# Antibody recognition of an HTH HARE-type domain

The target was an HTH HARE-type domain-containing protein from the Terrabacteria group.

Target sequence: MTVDDWVLEAVQLAGANGATVRDVQRRIDERHYEELAIDTIEASLATLLISERVTEQDGRWTFVRKTTKEDALKRLFGDA

Starting antibody Fv, with its heavy (HC) and light (LC) chains each numbered sequentially: VH: EVTLKESGPALVKPTQTLTLTCTFSGFSIATDDFTYGWIRQPPGKALEWLANIRFDDKKWYNPSLKNRLTISKDTSKNQVVLTMTNMDPVDTATYYCARGTIFGLSVWGQGTMVTVSS VL: DIQMTQSPSSLSASVGDRVTITCLASEDIIQLLAWYQQKPGKAPKLLIYAASKLQSGVPSRFSGSGSGTDYTLTISSLQPEDFATYYCQQSWSYLRTFGGGTKVEIK

Computed backbone of the complex, before any changes:
């Protein structure tokens, strides 16, 4: 798994309340036994925000579930 | 409501050291994961970034003002402090403090005007 | 040190006009670019972050675009309250360099 995978996982696990940068660091340390540098986490959050995998409001990041092509086709044509 | 308030002298003489304090209300700088910064603006001129301090105490300074600036946090007083040495009349400006993330400074103080003259 | 070149330095426009402001970075800033609005006697207000993301409470007539070194702020239909000075700022190097500003004046 990549650093971006770990950061995204940490944000997703925080749920609707979101995660701060130190929350992300703590969750990764608890789950993967590695204390990532703040610079590393912030760079990853920037990448994830630009690719629309997370959103940010007032220092808190929340997970974005994108509609896949399969999900969009299912909505339009239903389950057959 | 989150507020930031700059305080310090309105008038400083050339060669003196300026100390500006930003006091935060509505949140704690000890527990929040923001970056805090100082920006100045001479009358009628563009914004000039001075310094940042991140929640983990990492600091960055404008290279053109190297060795004149010191930024620090006092978490017990909920304050960020800027010190600028050897003031000169060209340093006359409105000084702002601000809070944000790596994406931008979303909360600003009202600014405090500092005039440097004899 | 990343330098930000903002153009034009000023422009005159009418209510309802589409306004475009350009910001050029001296190196790739990977969309870590913010736009601020400042009215006389007031502190700057964050409008756009990450090149294209609207800050909460900002009207949808404001939009940002760009990548690499070239970035643009667009106001789709200028309103009376939009006459102000606009600044870009990069945060890729943590040194938060501002552009020189663009003053938008009433025609």
């Amino acid at each position: 798994m990549t650093v971006d995978d770990w950061v995204l996982e940490a944000v997703q696990l925080a749920g609707a309340n979101g995660a701060t940068v130190r929350d992300v660091q703590r969750r990764i340390d608890e789950r993967h036994y590695e204390e990532l540098a703040i610079d590393t986490i912030e760079a990853s959050l920037a990448t994830l925000l630009i690719s629309e995998r997370v959103t940010e409001q007032d220092g808190r990041w929340t997970f974005v579930r994108k509609t896949t092509k399969e999900d969009a086709l299912k909505r339009l044509f239903g389950d057959a | 409501e989150v507020t930031l308030k700059e305080s310090g002298p309105a008038l400083v003489k050339p060669t003196q050291t300026l100390t500006l304090t930003c006091t935060f209300s509505g949140f704690s700088i000890a527990t929040d994961d923001f970056t805090y910064g100082w920006i100045r603006q001479p009358p009628g001129k563009a914004l000039e970034w001075l310094a940042n301090i991140r929640f983990d105490d990492k600091k960055w300074y404008n290279p053109s003002l190297k060795n004149r600036l010191t930024i620090s946090k006092d978490t017990s007083k909920n304050q960020v402090v800027l010190t600028m040495t050897n003031m000169d009349p060209v340093d006359t400006a409105t000084y702002y403090c601000a809070r944000g993330t790596i994406f931008g400074l979303s909360v600003w103080g009202q600014g405090t005007m500092v005039t440097v003259s004899s | 040190d990343i330098q930000m070149t903002q153009s034009p330095s000023s422009l005159s426009a009418s209510v309802g006009d589409r306004v475009t402001i350009t910001c050029l970075a001296s190196e790739d800033i990977i969309q870590l670019l913010a736009w601020y609005q400042q009215k006389p006697g007031k502190a700057p207000k964050l409008l756009i972050y990450a090149a294209s993301k609207l800050q909460s409470g900002v009207p949808s007539r404001f939009s940002g675009s760009g990548s690499g070194t070239d970035y643009t702020l667009t106001i789709s239909s200028l309103q009376p309250e939009d006459f102000a000075t606009y600044y870009c700022q990069q945060s890729w190097s943590y040194l938060r360099t501002f552009g020189g500003g663009t003053k938008v004046e009433i025609k």

All structures were generated computationally, and every effect on binding was predicted from them rather than measured.

## Charged residues of the heavy chain

The first step was HC D56M in CDR-H2, where the aspartate only grazed the target's I38. Against the starting design, predicted binding was far weaker. The variant could not be placed on the target with confidence, and so faint a contact did not explain so large a loss. The aspartate may have helped to shape the loop or to orient nearby HC R54.

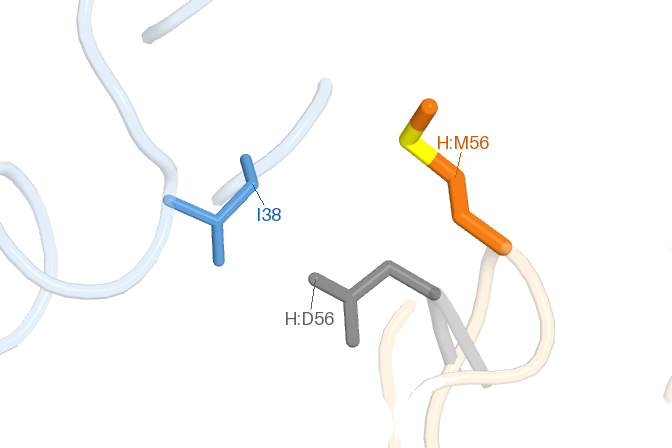
HC D56M is shown beside target I38, with the old side chain in gray, the new one in orange and the target in blue. Only one of the repeated predictions is pictured each time, with dashes for its possible hydrogen bonds; the text goes by what most predictions agree on, which may be fewer bonds.

HC R54F, in the same loop, replaced an arginine that lay against target I38 and formed salt bridges with D39 and E42. With this mutation, modelled binding got much worse, and no reliable pose emerged. Phenylalanine could in principle cover an isoleucine, but it offered nothing to the carboxylates, so the loss of charge pairing was the likely cause.

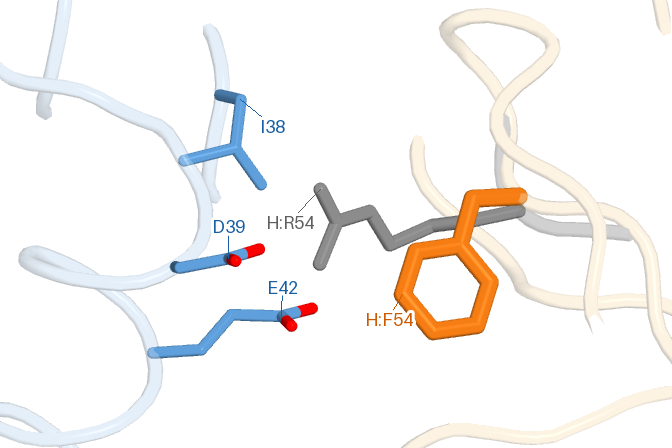
HC R54F is laid onto the earlier design's pose, with target I38, D39 and E42.

HC R99F changed the base of CDR-H3, where the arginine made a salt bridge with target D58. According to the model, it likely diminished binding. The geometry of the resulting complex was uncertain, but a reasonable inference was that the target aspartate had lost a useful counter-charge. The starting sequence remained the working design.

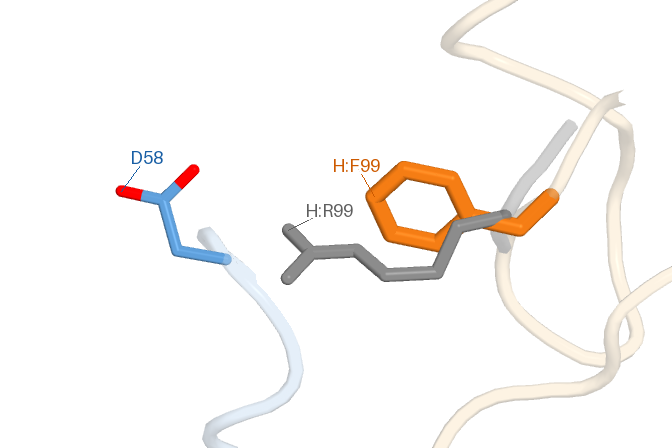
HC R99F is shown with target D58.

## The CDR3 loops

HC I102A shortened a CDR-H3 side chain that rested against target E42. Compared with the working design, computed binding was stronger, and the mutation was kept. The alanine hardly reached E42. Elsewhere, LC A50 came into contact with target L49, while HC F34 lost its contact with target G59. A bulky hydrophobic group may have been a poor neighbor for the glutamate, and trimming it may have let the antibody settle a little differently.

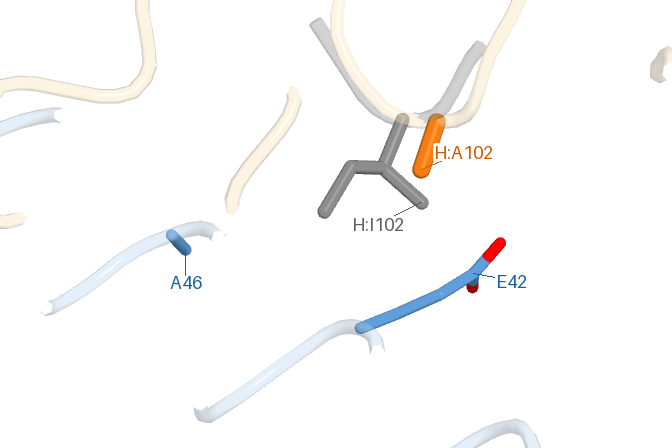
HC I102A is shown with target E42 and A46.

The next step, LC L95P, altered a CDR-L3 residue that had no lasting contact with the target. Here predicted binding got better, and the proline joined the working design. It made no consistent contact either, but LC Y49 gained a hydrogen bond to target E56 as LC Y94 lost one to target E42. Proline is common at this position in kappa light chains, where it helps set the turn of the loop, so the benefit probably arose indirectly through loop shape.

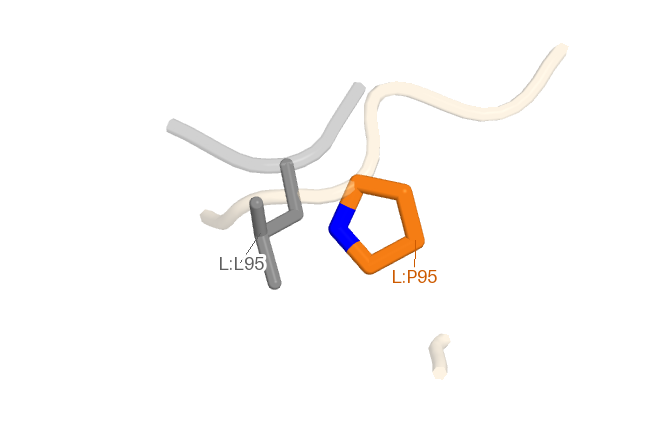
LC L95P is shown with no target residue near enough to be drawn.

HC F103L, back in CDR-H3, replaced a ring that at this stage leaned on target A46 and W61. The model indicated that this likely enhanced binding, and the mutation was carried forward. The leucine kept the contact with W61 and gave up the one with A46, so the contacts alone did not account for the gain. A smaller, more flexible hydrophobic side chain may have fitted beside the tryptophan with less strain.

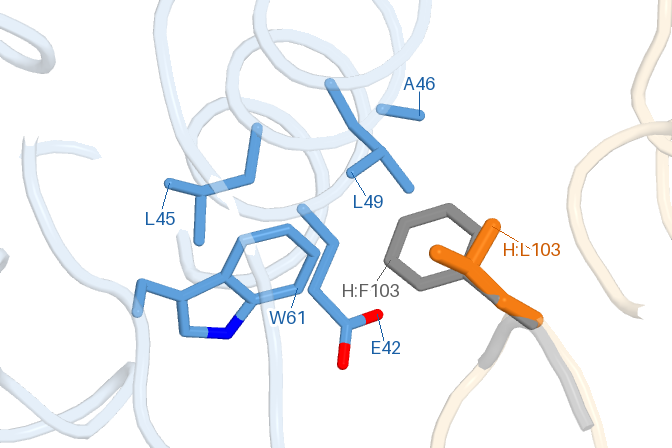
HC F103L is shown with target E42, L45, A46, L49 and W61.

## Around target Q57, D58 and I50

LC S56Y placed a large aromatic group at the end of CDR-L2, where the serine just brushed target Q57. The variant and the working design were about equivalent in predicted binding, and serine stayed. The tyrosine lay more fully against Q57, but LC A50 lost its contact with target L49. The two changes may have offset each other, or contact with Q57 may simply have been worth little.

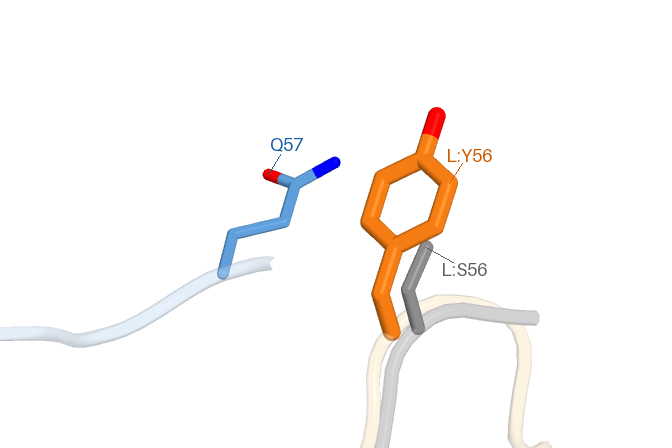
LC S56Y is shown with target Q57.

HC F34R put a positive charge in CDR-H1, in place of a ring that sat against target D58. For this mutation, computed binding got worse, and it was set aside. The arginine nevertheless kept the packing against D58 and added both a salt bridge and a hydrogen bond to its backbone, so the contacts did not explain the result. The ring may have supported the surrounding loops, and a second arginine may have gained little from an aspartate that had HC R99 as its partner in the starting design.

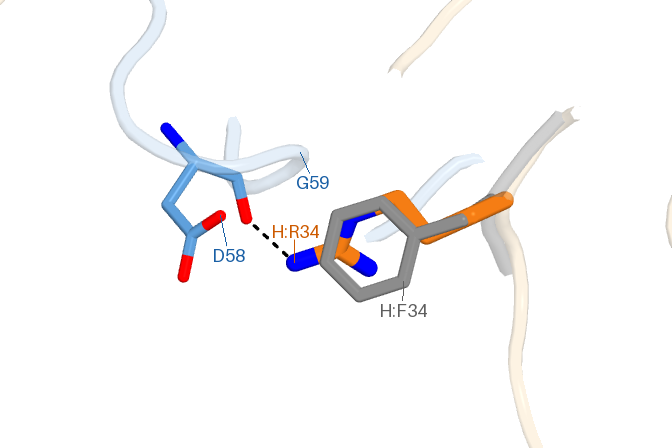
HC F34R is shown with target D58 and G59.

LC Q31R changed a CDR-L1 glutamine that packed against I50 on a target helix. By the model's account, it likely reduced binding, and glutamine was retained. The arginine still reached I50, but the salt bridge between LC K53 and target E52 disappeared. The longer, charged side chain may have disturbed that pair while adding nothing useful beside a hydrophobic residue.

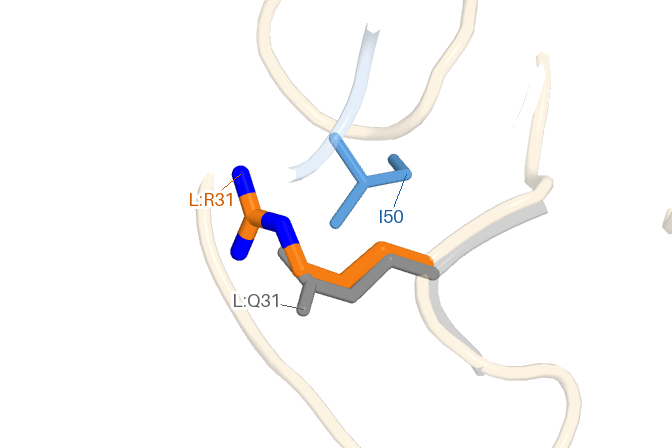
LC Q31R is shown with target I50.

## CDR-H2 and CDR-H1

HC R54W returned to the arginine that covered target I38 and paired with D39 and E42. Relative to the working design, modelled binding was far weaker, and the mutation was dropped. As with phenylalanine, no dependable pose was found. Neither aromatic side chain could stand in for arginine, which suggested that this acidic helix face called for positive charge more than for a broad, flat surface.

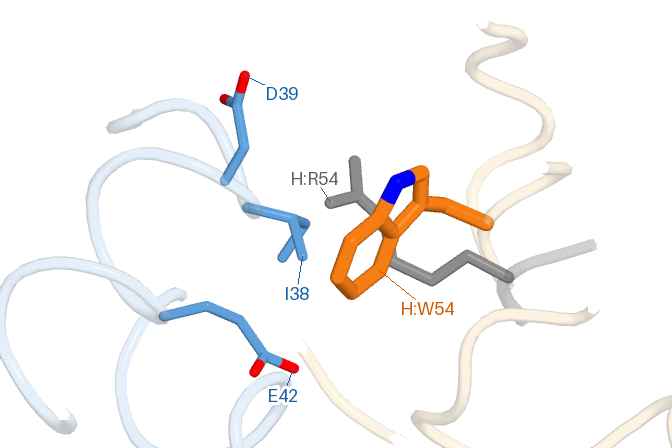
HC R54W is shown with target I38, D39 and E42.

HC F55L altered the adjacent CDR-H2 residue, whose ring nestled among target V21, R22 and I38. With leucine there, predicted binding got much worse, so phenylalanine stayed. The leucine held on to R22 alone. It apparently lacked the reach and shape to span the hydrophobic patch formed by V21 and I38, although the same substitution had been favorable at HC 103.

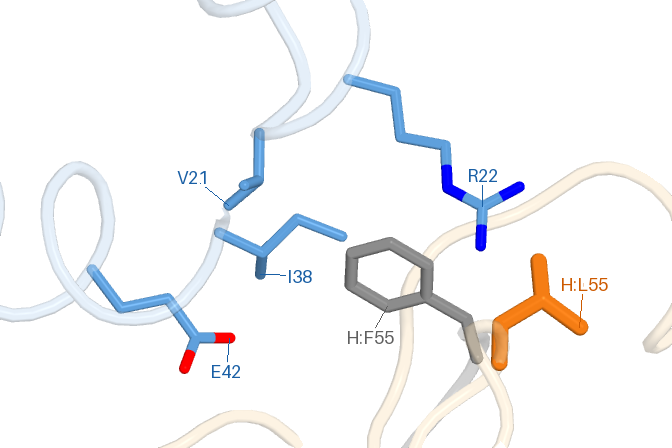
HC F55L is shown with target V21, R22, I38 and E42.

HC F34P revisited the CDR-H1 ring that rested on target D58. The prediction was that it likely weakened binding, and it was not adopted. The proline made no persistent contact with the target, and the backbone hydrogen bond from HC D32 to target R22 was also lost. Proline may have distorted the loop, and it shared with the arginine variant the loss of whatever support the ring provided.

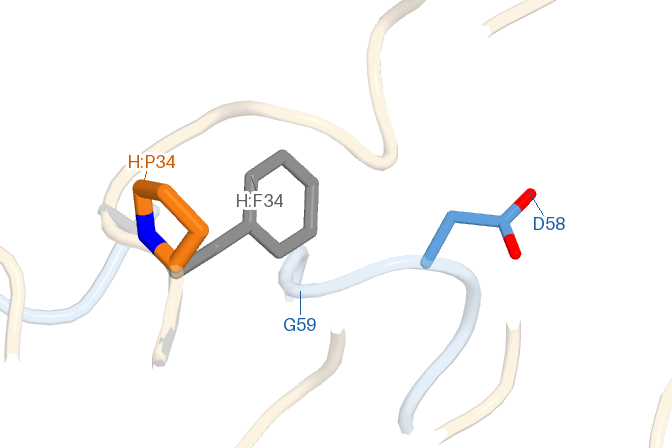
HC F34P is shown with target D58 and G59.

HC F55Y added only a hydroxyl to the CDR-H2 ring that contacted target V21, R22 and I38. Set against the working design, computed binding was far weaker, and phenylalanine again stayed. The tyrosine kept R22 and I38 and formed a hydrogen bond with target E42, but lost V21. HC L103 also gained contacts with target L49 and E56. Accommodating the hydroxyl probably shifted the ring, and since both substitutions at HC 55 lost V21, a close fit to that valine seemed to matter more than the added contacts.

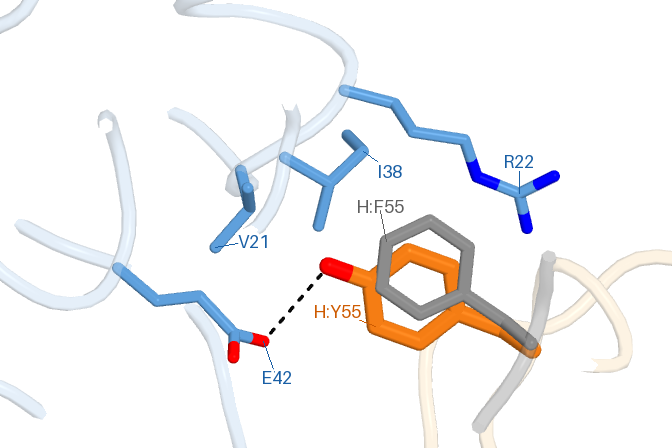
HC F55Y is shown with target V21, R22, I38 and E42.

## The light-chain rim

LC I30K exchanged a hydrophobic CDR-L1 residue, in only glancing contact with target I50, for a charged one. In this case predicted binding got better, and the lysine entered the working design. It touched I50 just as lightly, and no new contact explained the gain. Lysine may have suited a solvent-facing position better, or been drawn from a distance to the target's net negative charge.

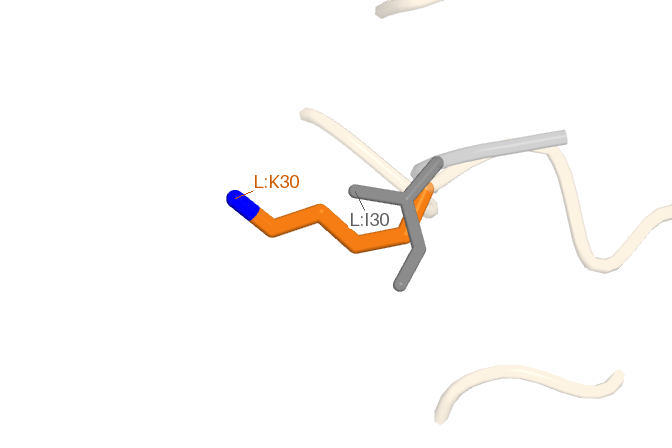
LC I30K is shown with no target residue close enough to appear.

LC S56G removed the small CDR-L2 side chain that skimmed target Q57. Judging by the model, it likely had no real effect on binding, and the working design was left as it was. Glycine made no regular contact with the target, which implied that the serine's light touch had contributed little.

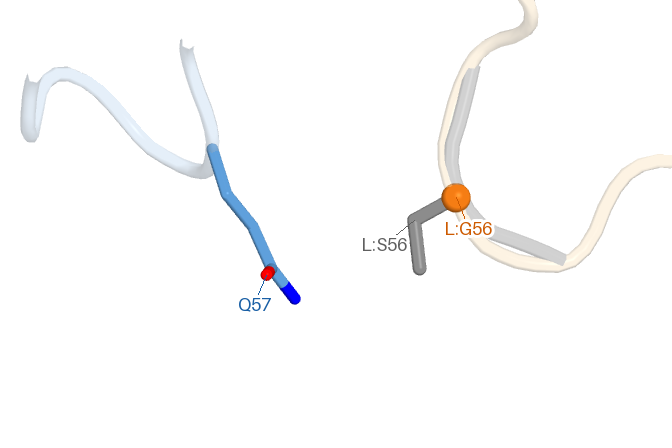
LC S56G is shown with target Q57.

LC S56R put a long, charged side chain in place of the same serine at the fringe of target Q57. Versus the working design, predicted binding was about equivalent, and serine was kept. The arginine packed against Q57, as tyrosine had. With such different residues all faring alike, this position appeared to have little say in binding.

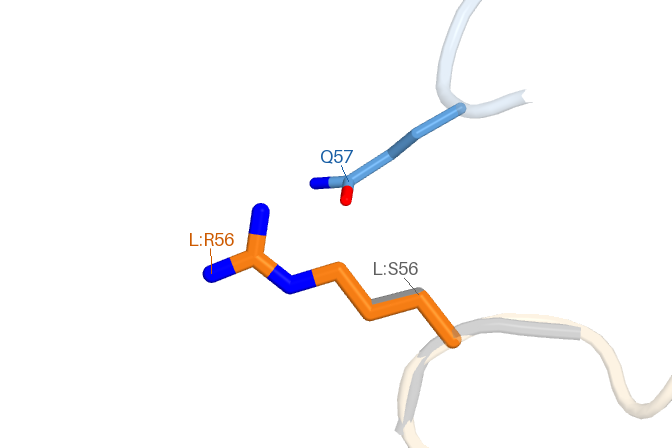
LC S56R is shown with target Q57.

## The interface as a whole

The best design of the series carried HC I102A and F103L together with LC I30K and L95P. Its predicted binding was far better than that of the starting design, and its interface was modelled with confidence.

Final sequence: VH: EVTLKESGPALVKPTQTLTLTCTFSGFSIATDDFTYGWIRQPPGKALEWLANIRFDDKKWYNPSLKNRLTISKDTSKNQVVLTMTNMDPVDTATYYCARGTALGLSVWGQGTMVTVSS VL: DIQMTQSPSSLSASVGDRVTITCLASEDIKQLLAWYQQKPGKAPKLLIYAASKLQSGVPSRFSGSGSGTDYTLTISSLQPEDFATYYCQQSWSYPRTFGGGTKVEIK

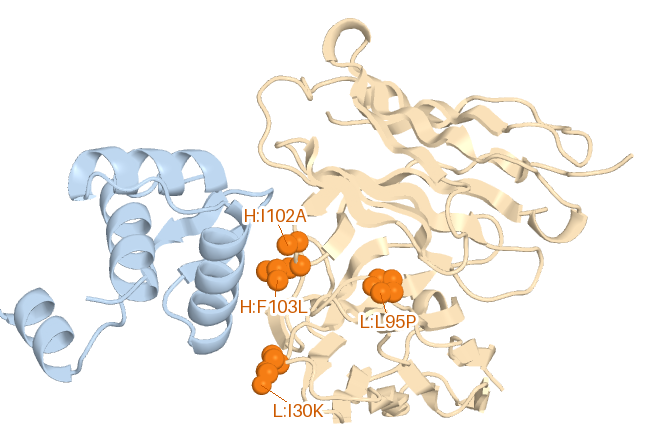
The whole final complex is shown with the target in pale blue, the antibody in pale orange and the side chains that differ from the start as orange spheres.

The predictions favored a binder anchored by CDR-H2. That meant arginine at HC 54, facing target D39 and E42, phenylalanine at HC 55, spanning target V21, R22 and I38, and aspartate at HC 56 despite its slight contact. They also preferred phenylalanine at HC 34, arginine at HC 99 and glutamine at LC 31 to the replacements tried. In the final model, HC D33 engaged target T20, V21 and R22, HC K58 paired with target D39, and LC L32, Y49, A50 and K53 together covered target A46, L49, I50, E52 and E56. None of these was mutated, so their individual worth remained untested.

Around that core, the predictions favored smaller side chains in CDR-H3, with alanine at HC 102 and leucine at HC 103 against target W61, along with proline at LC 95 and lysine at LC 30. LC 56 tolerated small, aromatic and charged residues alike. The changes to avoid, on the computed evidence, were aromatic rings in place of the HC 54 and HC 99 arginines, even conservative substitutions at HC 55, methionine at HC 56, proline at HC 34, and arginine at HC 34 or LC 31.